The target was bS6, a protein of the small subunit of the bacterial ribosome.

Its sequence: MSFYESVFIVRQDVSLNDIDKIVDDFSKIIKDNNGAIVKKEYWGLRALAYKIGNHKKGHYYLLGLDTTPAVKQELERKMKLNENIIRFLTQKVDSISNEPSPILKNQSTENTPVIDVTAN

The starting design, a 71-residue helical minibinder: NEEEEDMKKLIKFMKEFAKLNPDFAKLFKKFLKSDDKKEVLIDMYLYANLRFYGSALFEKFAEVVKRILNQ

Computed backbone of the complex, before any changes:
């Protein structure tokens, strides 16, 4: 068992309900294979650093995973095949913090949560 | 050349992040070896959001990233 952090971007035109279904499907892959979701964070609709097709924004999501390398690879395969996933990055990490990610900390202490990827 | 100056700034910021985070250092090594530097840069930006969002160093890094990717 290893810890991973997976950041992924969902197409702008996907509804919040459908994003929840996508996240549930990804979570099920981990849980059905004796893994755990140790962190789940929605970062909001944010501007992309680079325009992908006609998309200027996307829904950013973070999953913290406690799973095996094989299951992590299966999750990545499912993300690659899902037409609603614009981009993903999964990185092995030594630990997953219980604290909200920095992007959410600014969101909870500020009134402008969507400016961070377009700022600057 | 502005693009060369932006690339020099980018590398400087990436080196600083790599000192702070071994997982970022792995992505930086991949960036240096990659034939498709823009694709790895997008991955590095995503990871920097995860770890370094809100710091002054991240804000400067993000500014340069945006210029390079949108030029």
């Amino acid at each position: 068992m290893s810890f991973y952090e997976s950041v992924f971007i969902v197409r702008q035109d996907v509804s919040l309900n459908d994003i929840d279904k996508i996240v549930d499907d990804f979570s099920k892959i981990i849980k059905d294979n004796n893994g755990a979701i140790v962190k789940k964070e929605y970062w909001g609709l944010r501007a992309l650093a680079y325009k992908i097709g006609n998309h200027k924004k996307g829904h950013y999501y973070l999953l913290g995973l406690d799973t095996t390398p094989a299951v992590k690879q299966e999750l990545e395969r499912k993300m690659k095949l899902n037409e609603n996933i614009i981009r993903f990055l999964t990185q092995k990490v030594d630990s997953i913090s219980n604290e909200p990610s920095p992007i959410l900390k600014n969101q909870s202490t500020e009134n402008t949560p969507v400016i961070d990827v377009t700022a600057n | 050349n502005e693009e060369e100056e932006d690339m020099k700034k980018l590398i400087k910021f990436m080196k600083e992040f790599a000192k702070l985070n071994p997982d970022f250092a792995k992505l930086f090594k991949k960036f240096l070896k990659s034939d498709d530097k823009k694709e790895v840069l997008i991955d590095m930006y995503l990871y920097a959001n995860l770890r370094f969002y809100g710091s002054a160093l991240f804000e400067k890094f993000a500014e340069v990233v945006k210029r390079i990717l949108n030029q």

The site lay across the target's β-strands, where Val7, Trp43, Tyr60, Leu62 and Leu89 sat among the more polar Glu5, Arg46, Arg87 and Gln91. It also took in a loop bearing Ala49 and Tyr50 and a helical stretch bearing Pro102, Ile103 and Asn106. None of these binders was made or assayed; all structures and binding effects were computed. Each mutant carried replacements in the binder and was compared with the current lead, initially the starting design.

The first mutant was Asp23→Ser + Asp43→Val. Asp23, in helix 2, grazed the target's Gln91, Lys92 and Val93; Asp43, in helix 3, formed a salt bridge with target Arg87 and touched Leu89. The mutant was predicted to bind worse, and its placement was uncertain. Loss of the bridge was a plausible cause, though neither replacement was examined alone.

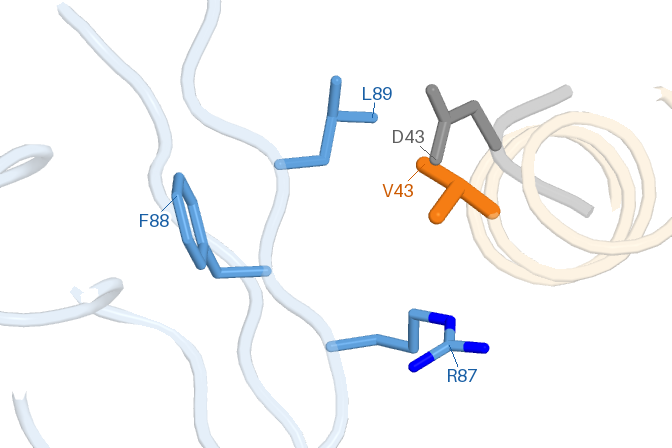
Asp43→Val, with the old side chain gray, the new one orange, and target Arg87, Phe88 and Leu89 blue. Each close-up shows one of several predicted models, with close polar atoms joined by dashes; the description keeps to bonds found in a majority of the models.

In Glu39→Trp + Glu59→Tyr, the first glutamate had held target Arg87 through a salt bridge and a backbone hydrogen bond, while the second had no persistent partner. The predicted effect was strongly negative, with no reliable bound structure. Removing a charge partner of Arg87 probably mattered, but Tyr59 may have contributed.

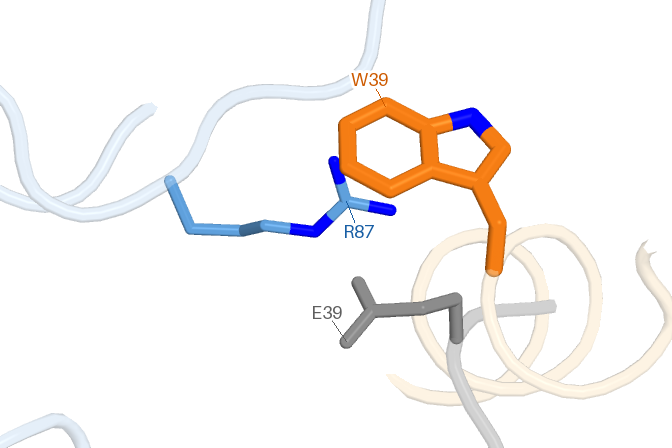
Glu39→Trp beside target Arg87.

Ile42→Lys altered a helix 3 residue that rested against target Tyr50 and Arg87. It was predicted to be beneficial, and the mutant became the current lead. Lysine kept both contacts, presumably through its long hydrocarbon stem, and binder Leu46 reached target Phe88. The new positive charge lay close to Arg87, however, so the contacts did not readily explain the gain.

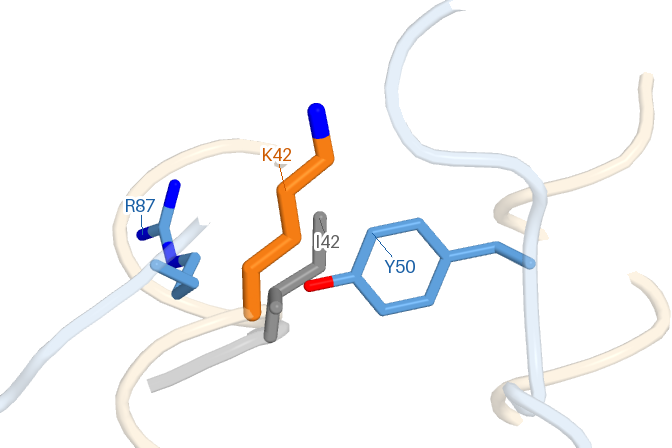
Ile42→Lys with target Tyr50 and Arg87.

Gly54→Ser added a side chain to a loop residue that just brushed target Asn106. The predicted effect was negative, even though serine hydrogen-bonded to Asn106. The loop may have needed a backbone shape that glycine adopts more easily.

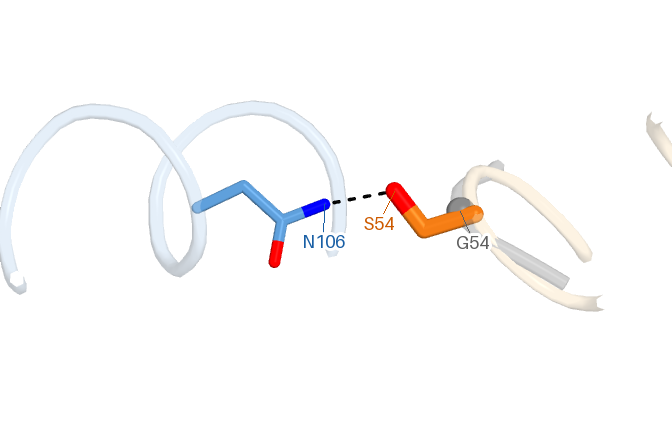
Gly54→Ser next to target Asn106.

Leu50→Pro changed a helix 3 residue seated against the target's Glu5, Val7, Trp43 and Leu62. The mutant was predicted to bind far worse and could not be placed with confidence. Proline lacks the backbone hydrogen a helix uses, so it likely distorted the helix while also vacating the patch.

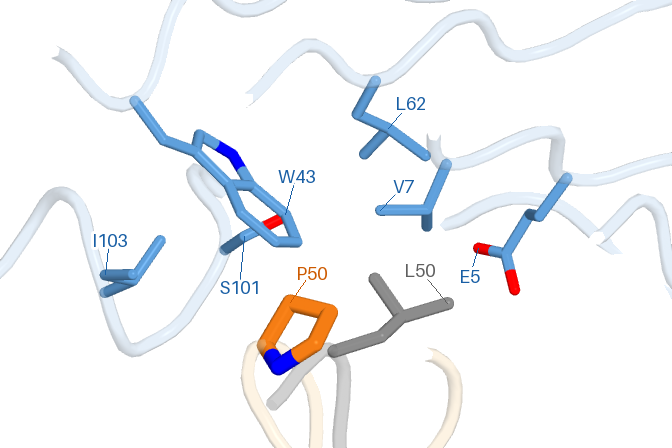
Leu50→Pro, overlaid on the lead's pose, near target Glu5, Val7, Trp43 and Leu62.

Leu50→Phe offered the same patch an aromatic ring. This was predicted to be deleterious. Phenylalanine retained leucine's partners and also touched target Ser101, suggesting that a hydrophobic group preserved the arrangement but a broad, rigid one fitted less well.

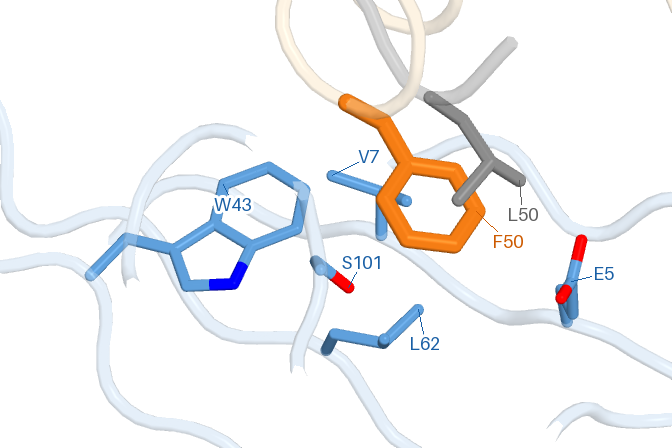
Leu50→Phe among target Glu5, Val7, Trp43, Leu62 and Ser101.

Leu50→Gln put an amide where leucine had met those residues. The replacement was predicted to be severely damaging, and no dependable complex emerged. Although similar in size, glutamine would probably have paid heavily for shedding water against a mostly nonpolar surface.

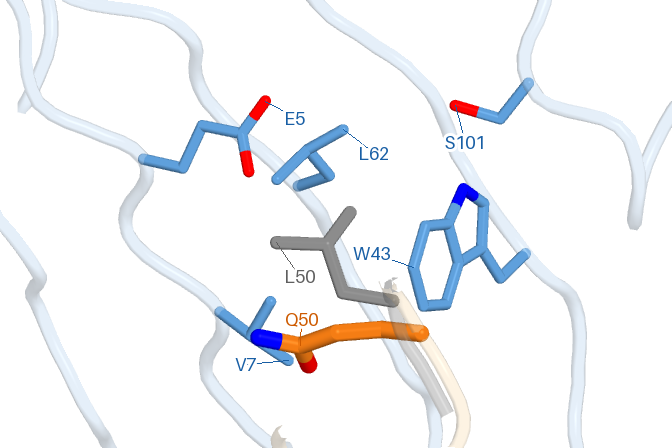
Leu50→Gln facing target Glu5, Val7, Trp43 and Leu62.

Asn49→Leu + Arg51→Val changed the flanking positions. Asn49 lightly touched target Trp43 and Ile103, and Arg51 formed a salt bridge with target Glu5. The pair was predicted to bind much worse, leaving the binding geometry unresolved. The missing bridge was a likely factor, although the effects could not be separated.

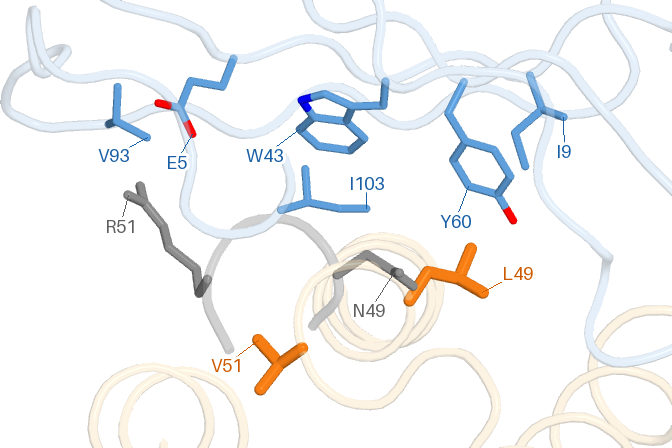
Asn49→Leu + Arg51→Val with target Glu5, Trp43, Tyr60 and Ile103.

Leu69→Lys concerned helix 4, where leucine leaned on target Tyr50. Its predicted effect was sharply negative, and the model gave no trustworthy placement. A charged side chain was presumably a poor substitute for nonpolar cover of this ring.

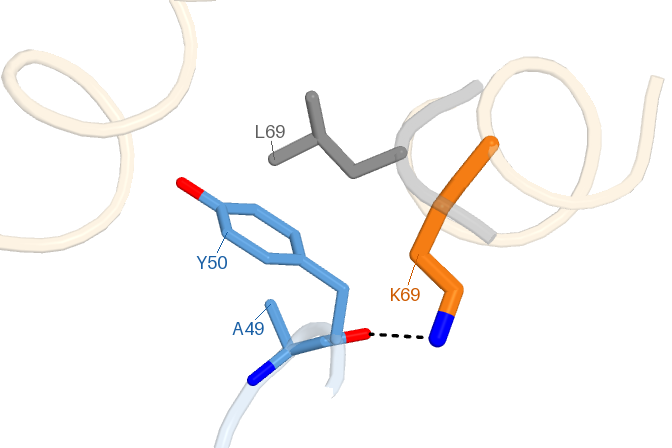
Leu69→Lys by target Ala49 and Tyr50.

In Asp23→His + Lys66→Arg, the aspartate had lain against target Gln91 with a backbone hydrogen bond, and the lysine against target Ala49. The combination was predicted to be neutral and was not kept. Those contacts persisted, while His23 also touched target Val93 and hydrogen-bonded to the Lys92 backbone, additions that apparently brought little net benefit.

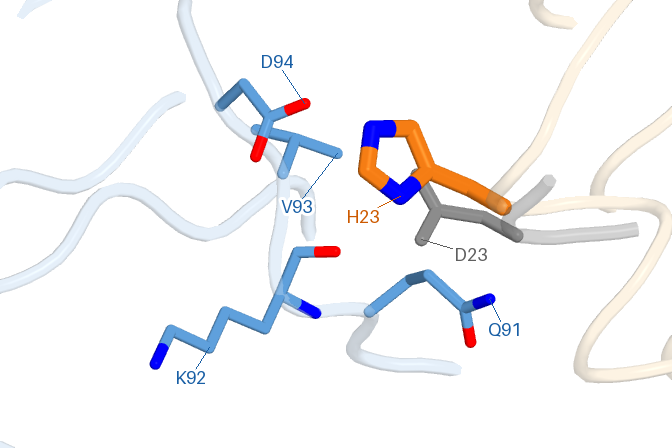
Asp23→His alongside target Gln91, Lys92, Val93 and Asp94.

Leu50→Lys returned to the leucine lying on target Glu5, Val7, Trp43 and Leu62. It was predicted to be highly deleterious, with no well-defined complex. Any attraction to Glu5 seemingly failed to repay the cost of burying a charge.

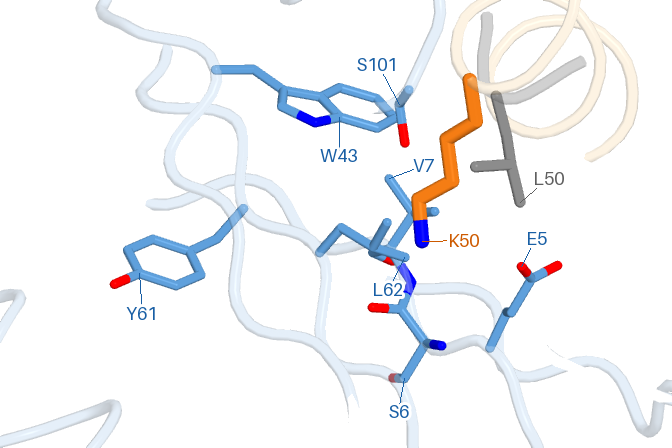
Leu50→Lys, superimposed on the lead's pose, near target Glu5, Val7, Trp43 and Leu62.

Leu27→Tyr enlarged a helix 2 residue that skimmed target Leu89 and Gln91. The replacement was predicted to be tolerated, with essentially no change, and the current lead stood. Tyrosine pressed on Leu89 and hydrogen-bonded to Gln91, and binder Leu46 also reached Leu89. Losses may have offset these gains: binder Asp23 and Glu39 gave up backbone hydrogen bonds, and Leu50 parted from target Val7.

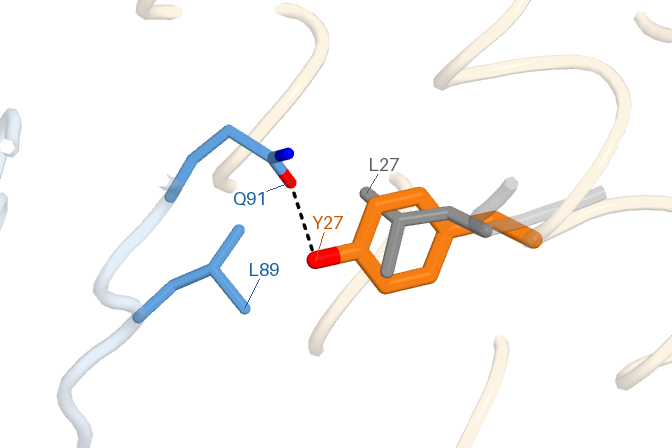
Leu27→Tyr with target Leu89 and Gln91.

Asn49→Met exchanged the amide that grazed target Trp43 and Ile103 for a longer, nonpolar chain. This mutant was predicted to bind far better and became the current lead. Methionine settled against target Tyr60, and binder Tyr53 gained a hydrogen bond to target Arg46. Binder Leu46 traded target Val7 and Phe88 for Arg87 and Leu89. The flexible thioether probably fitted an aromatic surface that asparagine had left unused.

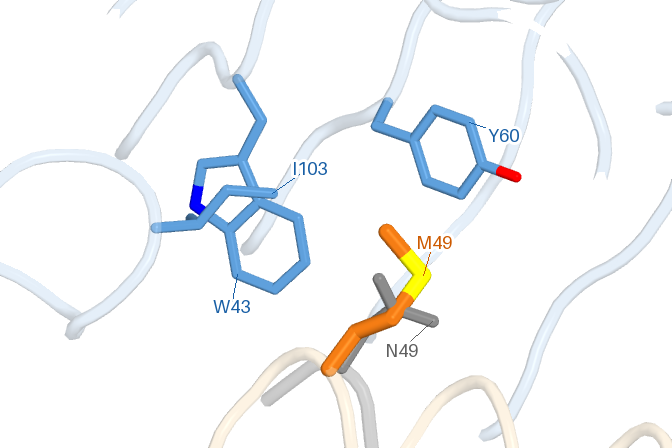
Asn49→Met near target Trp43, Tyr60 and Ile103.

Met49→Tyr placed a ring where methionine had met target Tyr60. The predicted effect was strongly negative. Tyrosine touched target Trp43, Arg46, Tyr60 and Ile103, but binder Tyr53 lost its bond to Arg46 and Leu46 changed partners. Despite its wider reach, the ring likely crowded its neighbors.

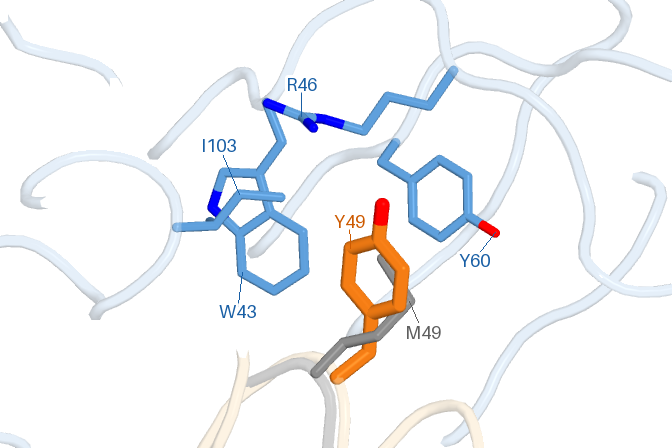
Met49→Tyr amid target Trp43, Arg46, Tyr60 and Ile103.

Asp23→Asn + Leu27→Arg changed helix 2 residues that both touched target Gln91; Asp23 also made a backbone hydrogen bond to it and contacted Val93. The pair was predicted to be advantageous and was carried forward. Both new residues hydrogen-bonded to Gln91, while Asn23 bonded to the backbone of target Lys92 and Arg27 lay on Leu89. This polar network plausibly explained the gain, though neither replacement could be credited alone.

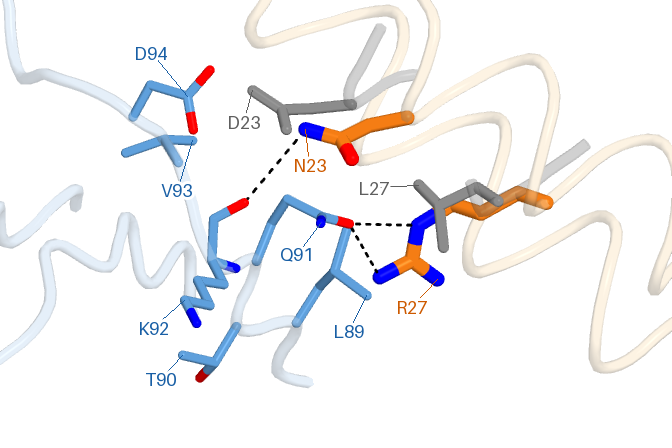
Asp23→Asn + Leu27→Arg along target Leu89, Gln91, Lys92 and Val93.

Leu46→Lys + Leu50→Arg introduced charges into helix 3. Leu46 had covered target Val7, Tyr60 and Leu89, and Leu50 the adjoining patch around Trp43 and Leu62. The mutant was predicted to bind far worse, with no credible bound arrangement. Burying charge on the hydrophobic strands was the likely problem, consistent with the earlier lysine at position 50.

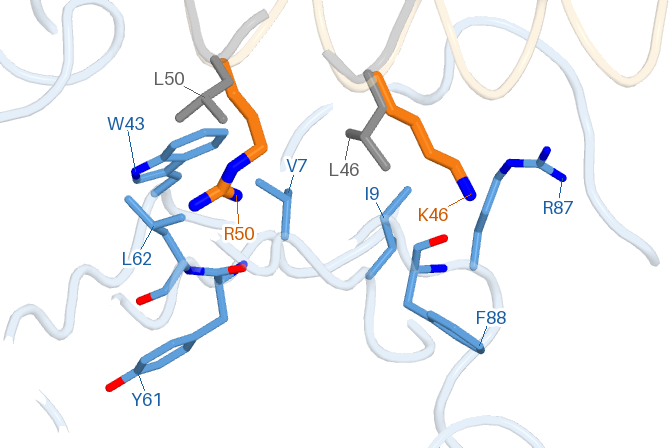
Leu46→Lys + Leu50→Arg, laid over the lead's pose, near target Val7, Ile9, Trp43, Leu62 and Arg87.

Leu46→Met + Tyr53→Arg altered the same Leu46 together with a loop tyrosine that rested on target Pro102 and Ile103 and made hydrogen bonds with Arg46 and Asn106. Together they were predicted to be very damaging. Met46 stayed on the strands, but Arg53 retained only Ile103. The binder shifted, separating its Asn23, Asp43 and Leu50 from target Lys92, Leu89 and Leu62, respectively. Loss of the aromatic anchor may have driven this, though methionine could have shared responsibility.

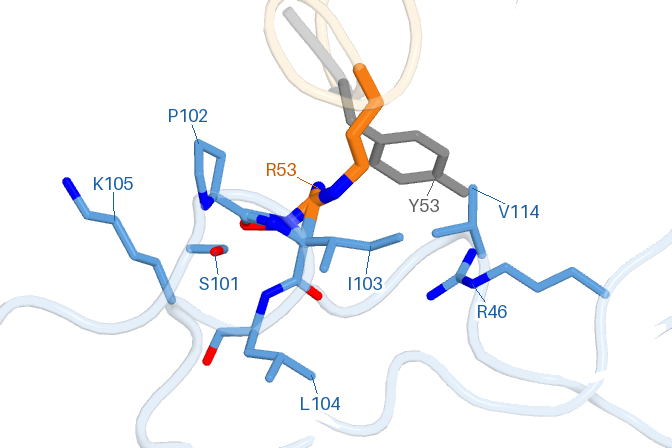
Tyr53→Arg near target Arg46, Pro102 and Ile103.

The best design overall carried Ile42→Lys + Asn49→Met + Asp23→Asn + Leu27→Arg. It was predicted to bind far better than the start, with a confidently modelled interface.

Its sequence: NEEEEDMKKLIKFMKEFAKLNPNFAKRFKKFLKSDDKKEVLKDMYLYAMLRFYGSALFEKFAEVVKRILNQ

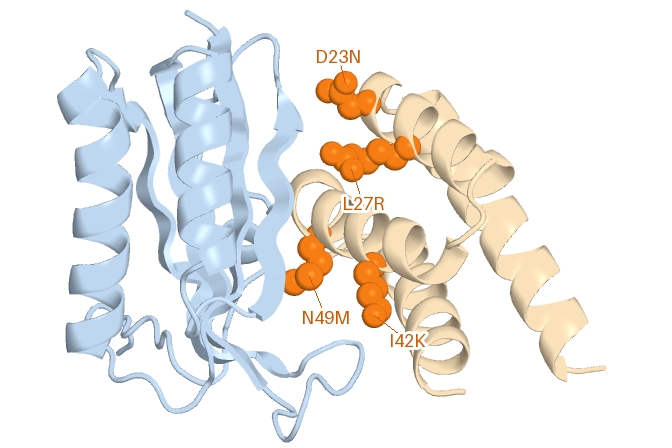
The final complex, with the target pale blue, the binder pale orange, and side chains that differ from the start as orange spheres.

The predictions favored a binder that laid a hydrophobic face of helix 3 across the target's strands: Leu46 on Val7, Tyr60 and Leu89, a flexible Met49 on Tyr60, and Leu50 on Val7, Trp43 and Leu62. Around this core, they favored keeping binder Glu39 and Asp43 opposite target Arg87, and binder Arg51 opposite target Glu5, although that evidence came from paired replacements. At binder position 42, lysine was preferred to isoleucine for unclear reasons.

At the edges, the preferred design offered Asn23 and Arg27 as hydrogen-bond partners for target Gln91, aromatic Tyr53 for target Pro102 and Ile103, and nonpolar Leu69 for target Tyr50. The predictions argued against proline, polarity, charge or an aromatic ring at binder position 50, and against tyrosine at 49, serine at 54 and lysine at 69. They favored side chains of suitable shape and polarity over those that simply touched more of the target.